# Mutating a minibinder against a Nocardioides NUDIX hydrolase

The target is a NUDIX hydrolase from Nocardioides.

Target sequence: MDFDTRLAAYAVIVDTHDRVLLVLGNEDDLWALPGGGVDLDETAAAGLVRELREETGYDVEPGILLGVDTEVVTGADRLVDRSRPLKHVRVVHEATIVAGKLTHEVDGTTDEARWVPLSQVDTLPRLGHVDTALAWWREYWGA

Starting binder sequence: MRLRVVVETRDGRELWKIIDENGNVLMASTQPLDIGTVIRVRFRDESFRARVVKDGEETILERVD

In silico complex, binder last:
């Protein structure tokens, strides 16, 4: 069976005060990790850096690979090509801010970027990849 | 190792950077890292708490755990 693949890269960024950087989607009002689709002509790390600058205003250095997640979207959830399943591939890195200032994306897919205390993430409406990635991050740091 | 705290101001916004002896940025904070502040540093698979302290003309981190 033929299928489509979408490669995306996301960052877990936790600051010195145990806050994680999240972004709010403008169409679904769900909090998510900053990041997005990797273009054909760039590496996953390069795409991550580009998306972070666009969505948050920060320049970042990608760090360790926390994990890779996949999800299959089929049939009823695809509006344009219901005959082709979509495989989402999500690469998640830890990242460090090296420059810039927090801003929001103009004319993009996010309404806001926010530092959220790790203890408060479970109170936010959010995409599932946030919980998956934070579980990987906590396992790595033994938190 | 010796970690310093420096402030970068751009467009009226401050970013408190933690840098190593070679000037590499290890972490940054959007909240002030004033003298006496206790923070968590995560670097090179280490995680520890540190206090911001003055050492001569420099601001540095002193591990507290």
């Amino acid at each position: 069976m033929d299928f489509d693949t979408r490669l995306a890269a996301y960052a877990v960024i936790v600051d010195t005060h145990d806050r994680v950087l999240l972004v709010l989607g403008n169409e679904d009002d769900l909090w998510a990790l900053p990041g997005g689709g990797v273009d054909l002509d760039e590496t996953a790390a390069a795409g991550l850096v580009r998306e972070l600058r666009e969505e948050t205003g920060y320049d970042v250095e990608p760090g360790i690979l926390l994990g890779v997640d996949t999800e299959v979207v089929t049939g009823a959830d695809r509006l344009v090509d219901r005959s082709r399943p979509l495989k989402h591939v999500r690469v998640v890195h830890e990242a460090t801010i090296v420059a810039g200032k927090l801003t929001h994306e103009v004319d993009g897919t996010t309404d806001e970027a926010r530092w959220v205390p790790l203890s408060q993430v479970d109170t936010l409406p959010r995409l599932g990849h946030v919980d998956t990635a934070l579980a990987w991050w906590r396992e790595y740091w033994g938190a | 190792m010796r970690l310093r705290v420096v402030v970068e101001t751009r467009d009226g916004r401050e970013l408190w950077k933690i840098i190593d002896e070679n000037g590499n940025v290890l972490m940054a904070s959007t909240q002030p890292l004033d003298i006496g502040t206790v923070i968590r540093v995560r670097f090179r698979d280490e995680s520890f708490r540190a206090r911001v302290v003055k050492d001569g003309e420099e601001t540095i981190l002193e591990r507290v755990d």

All structures and binding outcomes here are computed predictions, not measurements.

## M27N

Binder M27, on strand 3, rests against target D15 and T16. Due to M27N, the predicted interaction is greatly reinforced, and this mutant becomes the parent sequence.

N27 keeps both contacts and adds a hydrogen bond to the backbone of target V14, although binder A28 leaves target I97. A short amide probably suits this spot because it can satisfy a polar backbone group.

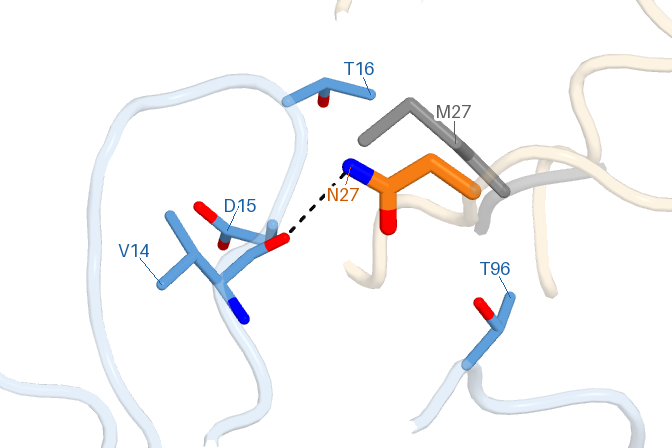
M27N beside target V14, D15, T16 and T96, with the old side chain gray, the new one orange and target residues blue. These views use one predicted model apiece and draw its polar contacts as dashes; the text goes by what most predictions agree on, which may be fewer bonds.

## T9E, S47K and D65N

Binder S47, on strand 5, only grazes target W141, while T9 (strand 1) and D65 (the tail) make no lasting contact. I'd call this trio a big winner for predicted binding, and all three mutations join the parent sequence.

K47 lies against target Y140 and W141 and hydrogen bonds to the Y140 backbone. Binder S29 gains hydrogen bonds to target D15 and H17, while some contacts go, including binder R40's backbone bond to target T16. E9 and N65 stay off the interface, so K47 is the likeliest contributor, though this mutant doesn't isolate it.

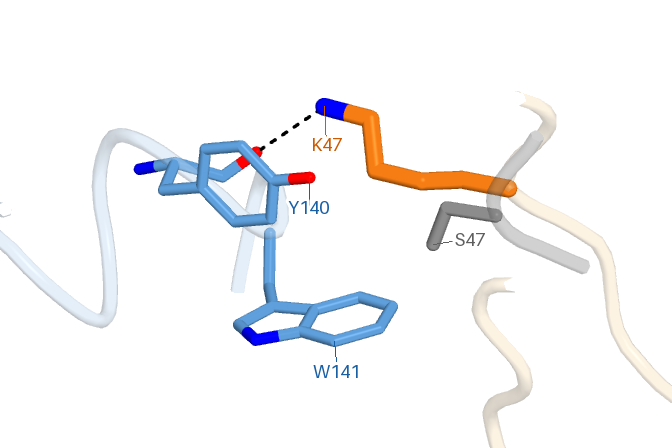
S47K near target Y140 and W141, with the old binder laid onto the new pose.

## N27M and L33Y

Binder N27 bonds to the target V14 backbone, and loop residue L33 touches target T16 and H17. With these mutations, the binder's predicted affinity falls steeply, so the parent sequence stays.

The mutant cannot be placed reliably. Losing the N27 hydrogen bond is a plausible cause, but the tyrosine may contribute.

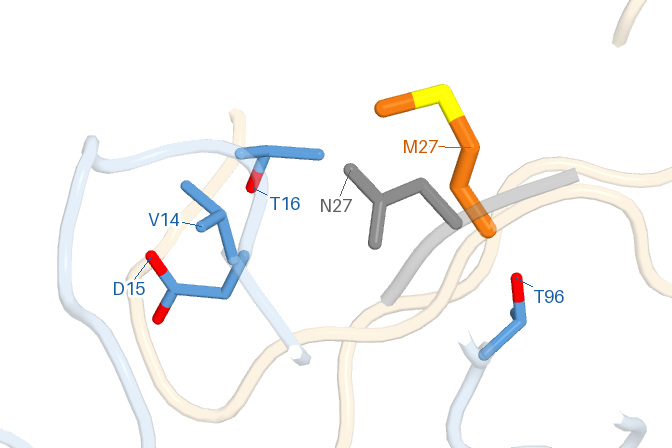
N27M overlaid on the earlier pose, with target V14, D15, T16 and T96.

## W16Y and F43Y

Neither binder W16 (strand 2) nor F43 (strand 4) touches the target consistently. Per the prediction, the pair appears to boost binding, and both enter the parent sequence.

The tyrosines make no steady contact either, so the interface doesn't explain the gain. An effect on the binder's own fold is possible.

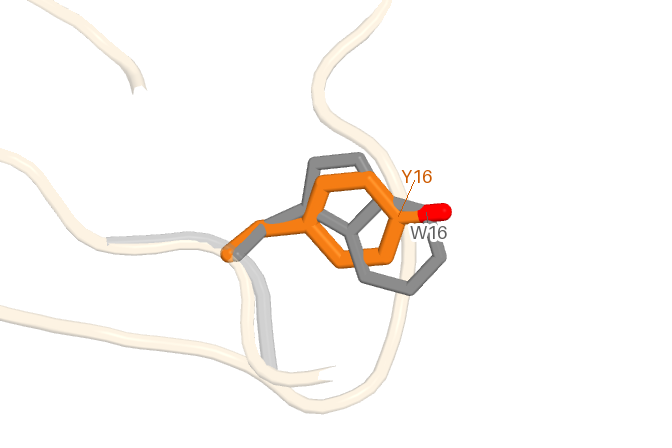
W16Y, with no target residue close enough to draw.

## L33F and I39V

Binder L33 sits against target T16 and H17, and I39, on strand 4, also meets T16. Following these mutations, the binder is predicted to bind far more weakly, and neither is kept.

F33 holds only T16, V39 scarcely reaches it, and binder S29 loses a hydrogen bond to target R19. Both replacements are still hydrophobic, which suggests that shape matters around this target loop.

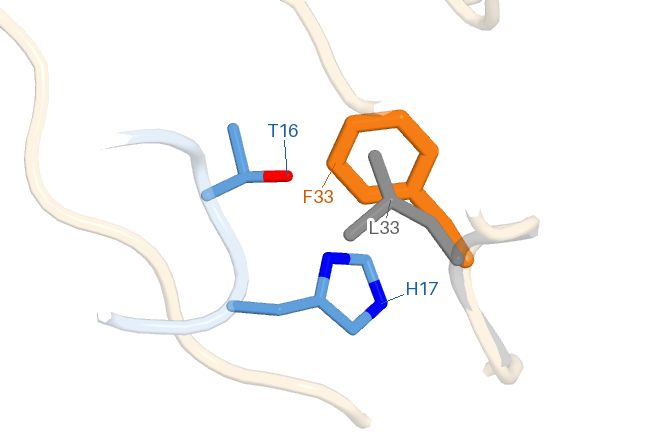
L33F beside target T16 and H17.

## Q31N, R40S and K47S

Binder loop residue Q31 touches target H17. R40, on strand 4, forms a salt bridge with target D18 and leans on W141, while binder K47 engages target Y140 and W141. By the model's reckoning, this mutant is a much weaker binder than the parent sequence.

No dependable pose emerges. All three side chains get shorter, so several contacts may fall out of reach together.

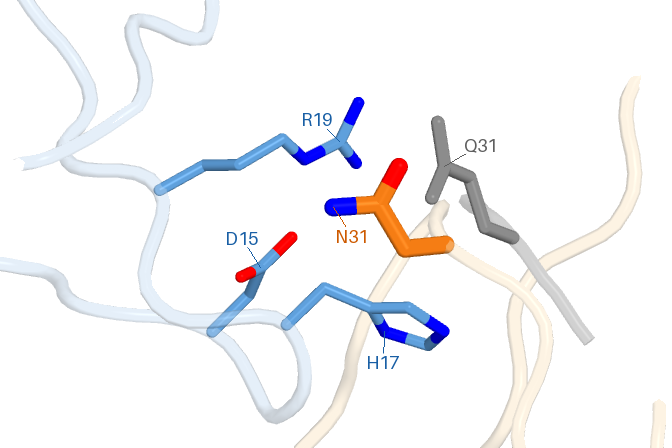
Q31N overlaid on the earlier pose, with target D15, H17 and R19.

## R13Q and N27Q

Binder R13, on strand 2, lies against target K101, and N27 contacts target V14, D15 and T16. Due to these mutations, the modelled interaction is badly undermined.

The binder shifts: Q27 has no stable partner, Q13 meets target A99 and the G100 backbone, and binder D11 loses its salt bridge to target K101. New hydrogen bonds to target T96 and I97 don't compensate. Glutamine's extra methylene may misplace the amide at position 27, though either mutation could drive the shift.

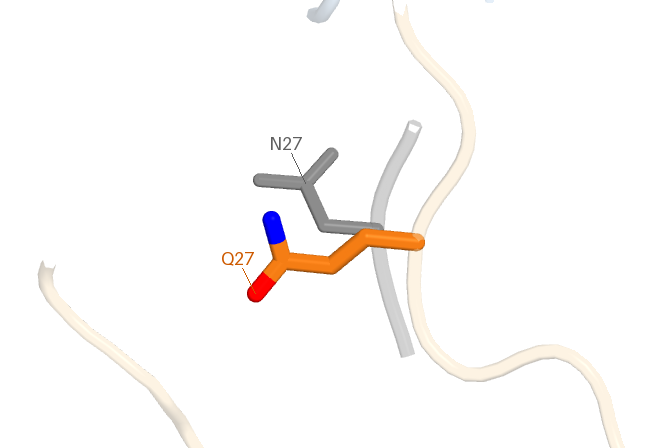
N27Q with the old binder laid onto the new pose and no target residue close enough to draw.

## Q31R, R42Q and K47F

Binder Q31 meets target H17. R42, on strand 4, contacts target I64, Y140 and W141 and hydrogen bonds to Y140, sharing those aromatics with binder K47. I'd call this set a heavy loser for predicted binding.

The model finds no convincing placement. Changing both residues that hold the aromatic pair seems risky, and R31 may add to the damage.

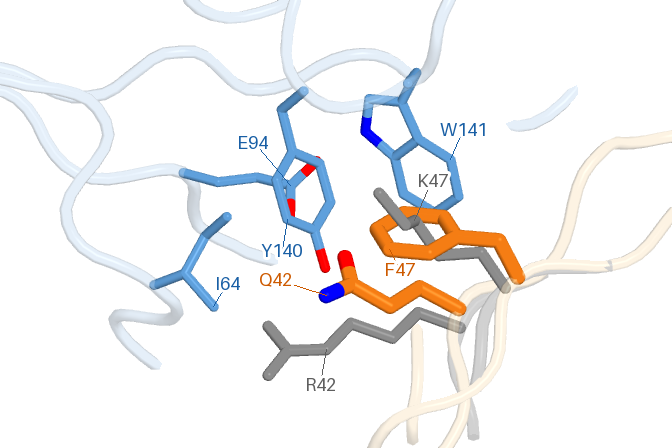
R42Q and K47F overlaid on the earlier pose, with target I64, E94, Y140 and W141.

## K17W

Binder K17, on strand 2, hydrogen bonds to the backbone of target V98. When K17W alone modifies the binder, its computed affinity drops sharply.

There is no trustworthy pose to inspect. A bulky, rigid indole probably cannot reach the backbone the way lysine's flexible chain and terminal amine do.

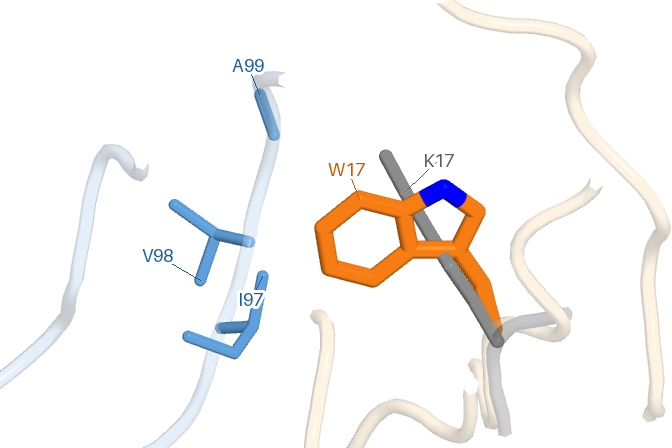
K17W overlaid on the earlier pose, with target I97, V98 and A99.

## R42F

Binder R42 spans target I64, Y140 and W141. Per the model, R42F appears to compromise binding severely.

The bound arrangement becomes uncertain. Phenylalanine might look like a natural partner for aromatic residues, but it lacks arginine's reach, charge and ability to hydrogen bond to Y140, any of which could matter.

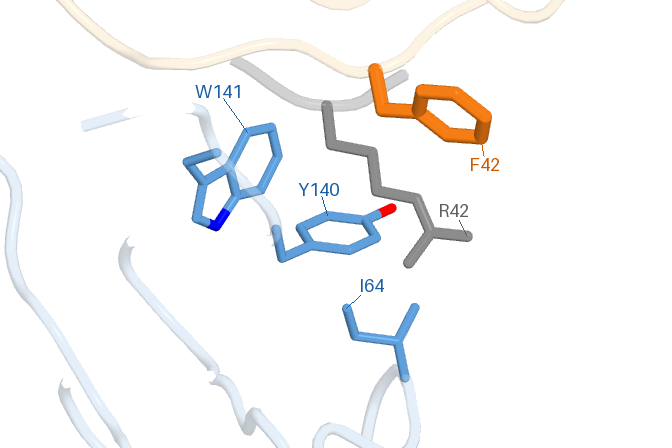
R42F beside target I64, Y140 and W141.

## E8S and K17E

Binder E8, on strand 1, just brushes target V98 and A99, while K17 bonds to the V98 backbone. Following these mutations, the binder is expected to bind much more weakly.

The model cannot settle on a pose. Glutamate cannot donate a hydrogen bond to a backbone carbonyl, so I suspect the missing lysine, as with K17W, without being able to clear E8S.

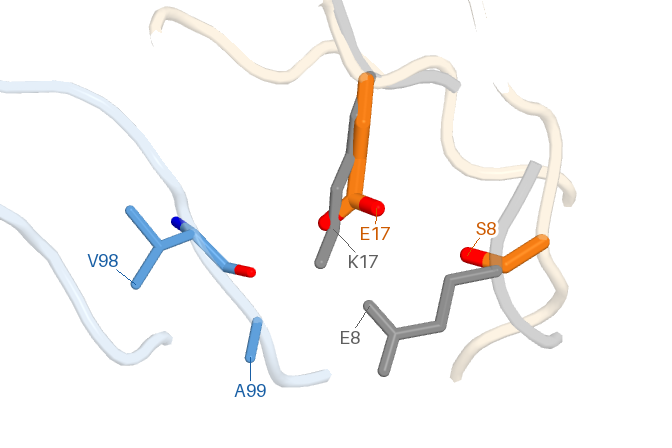
E8S and K17E overlaid on the earlier pose, with target V98 and A99.

## R13M, L15F and R40N

Binder R13 touches target K101, its strand 2 neighbor L15 covers target I97 and A99, and R40 engages target D18 and W141. By the model's reckoning, this mutant binds far less well than the parent sequence.

M13 retains K101 and F15 adds target Y58, but N40 makes only a hydrogen bond to D18. Binder D11 loses its salt bridge, R42 leaves target I64, and K47 loses its backbone bond. These scattered losses plausibly outweigh the added packing.

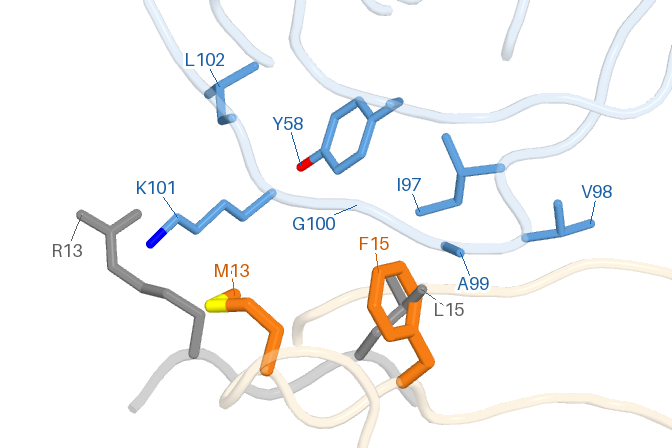
L15F and R13M with target Y58, I97, V98, A99, G100, K101 and L102.

## R13K

Binder R13 runs alongside target K101. With R13K, the predicted interaction is essentially undisturbed, and the parent sequence keeps arginine.

K13 makes the same contact. Since both partners are positive, it probably relies on their aliphatic stems, which lysine also supplies.

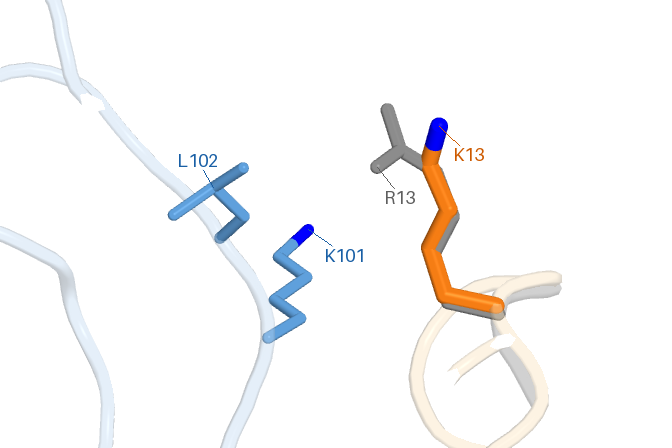
R13K beside target K101 and L102.

## K47F

Binder K47 both rests on target Y140 and W141 and bonds to the Y140 backbone. I'd call K47F a major loser for modelled binding.

F47 still touches both aromatics, but its ring cannot form the hydrogen bond. Binder R40 also slips off target W141, and R42 off target I64. Packing alone seems insufficient here.

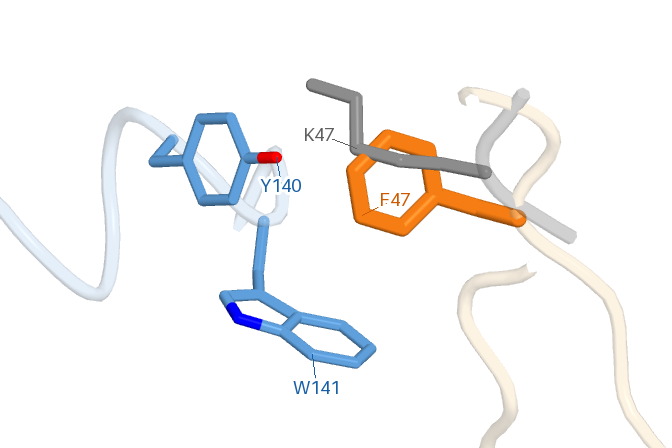
K47F beside target Y140 and W141.

## R10A, V25T and L33Y

Binder R10, on strand 1, touches target G100. In the binder's loops, V25 meets target T96 and V98, and L33 meets target T16 and H17. Through these mutations, the binder's predicted affinity falls a long way.

A10 loses its contact, T25 keeps only V98, and binder S29 releases target R19. Y33 gains a hydrogen bond to T16 and binder K17 settles against V98, but apparently neither offsets the losses. No single mutation can be blamed.

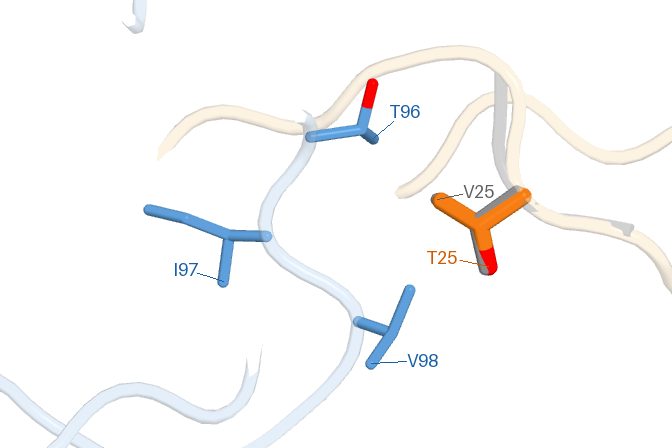
V25T beside target T96, I97 and V98.

## T30R

Binder loop residue T30 hydrogen bonds to target R19. Per the calculation, T30R appears to weaken binding drastically.

No reliable complex is predicted. A small hydroxyl group gives way to a long cation beside another arginine, so repulsion and crowding are both plausible.

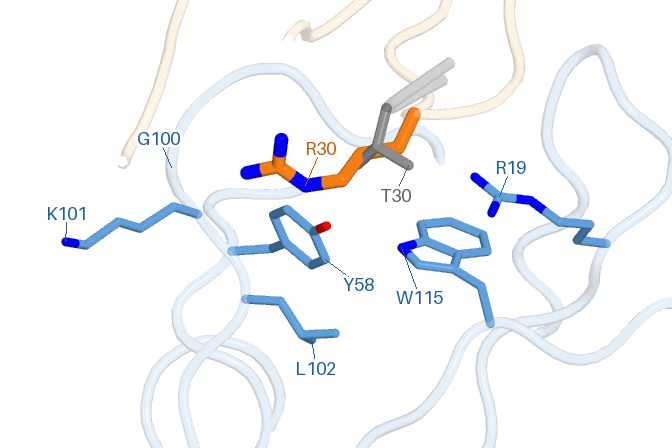
T30R overlaid on the earlier pose, with target R19, Y58, G100, K101, L102 and W115.

## K47S

This mutation returns binder K47, the partner of target Y140 and W141, to its starting serine. Following K47S, computed binding is far weaker.

S47 hardly reaches W141. Binder R42 picks up target D18 and W137, while binder R40 loses D18, S29 loses target R19 and L33 loses target T16. This isolated reversion supports lysine's part in the earlier gain, perhaps through holding the wider interface in register.

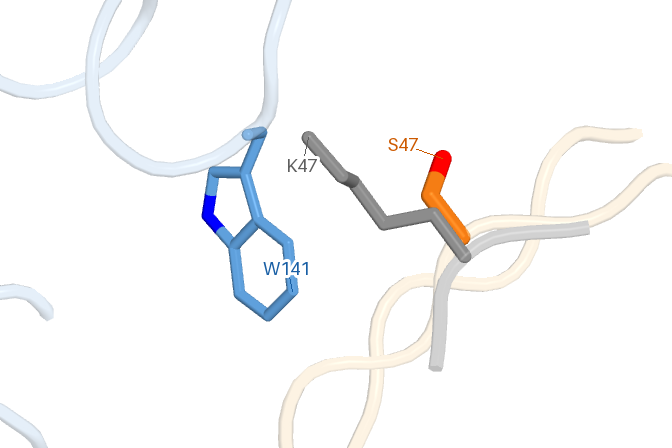
K47S near target W141, with the old binder laid onto the new pose.

## R10M and S29N

Binder R10 contacts target G100, and S29, on strand 3, hydrogen bonds to target D15, H17 and R19. By the model's reckoning, the mutant is a much poorer binder than the parent sequence.

Its position on the target is unresolved. Asparagine may be too large for the network around serine's hydroxyl, though R10M could also matter.

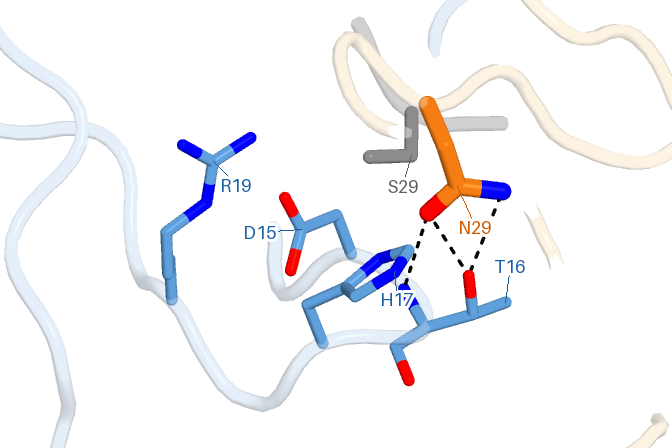
S29N beside target D15, T16, H17 and R19.

## R40L

Binder R40 pairs with target D18 and lies against W141. Due to R40L, the predicted interaction is deeply undermined.

The model offers no firm pose. Leucine is shorter and uncharged, so losing the salt bridge is a likely cause.

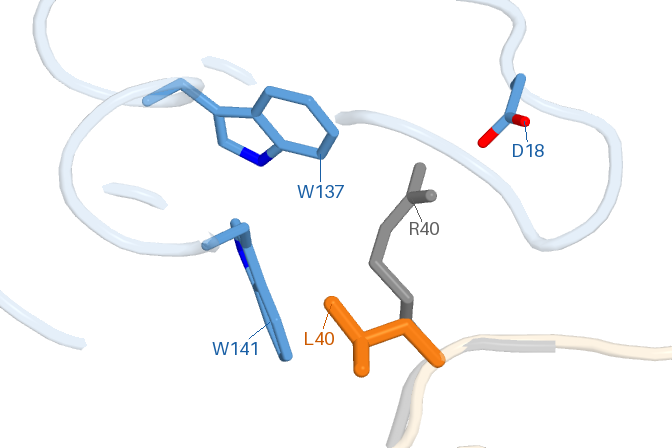
R40L overlaid on the earlier pose, with target D18, W137 and W141.

## The best design and what the target wants

The best design carries T9E, W16Y, M27N, F43Y, S47K and D65N. It has a confidently modelled interface and is predicted to bind far better than the start.

Final sequence: MRLRVVVEERDGRELYKIIDENGNVLNASTQPLDIGTVIRVRYRDEKFRARVVKDGEETILERVN

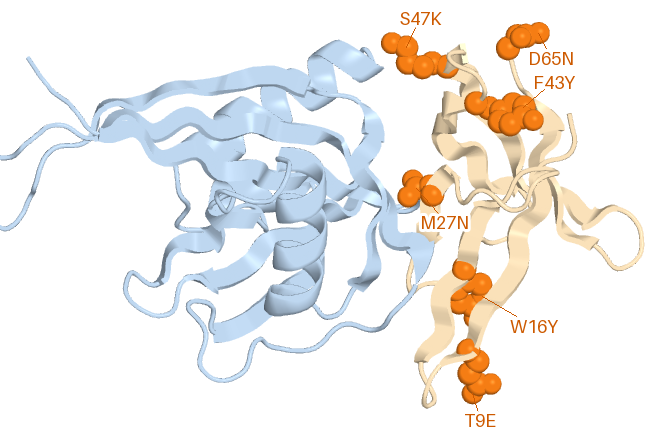
The whole final complex, with the target pale blue, the binder pale orange and side chains that differ from the start as orange spheres.

Along target V14 to R19, the predictions favor compact polar binder residues: N27 for the V14 backbone, S29 for D15, H17 and R19, and T30 for R19. Binder Q31, L33 and I39 pack around them, though these were only changed in combination.

At target Y140, W141 and nearby D18, they favor long, positive side chains that combine packing with polar bonds, namely binder R40, R42 and K47. Along target T96 to K101, they favor binder K17 for the V98 backbone, supported by aliphatic L15 and V25 and by D11 opposite target K101. Binder position 13 accepts arginine or lysine.

The predictions argue against hydrophobic replacements at binder positions 17, 40, 42 and 47, even beside aromatic rings. They also disfavor a short side chain at 47, arginine at 30 and, less certainly, larger side chains at 27 and 29.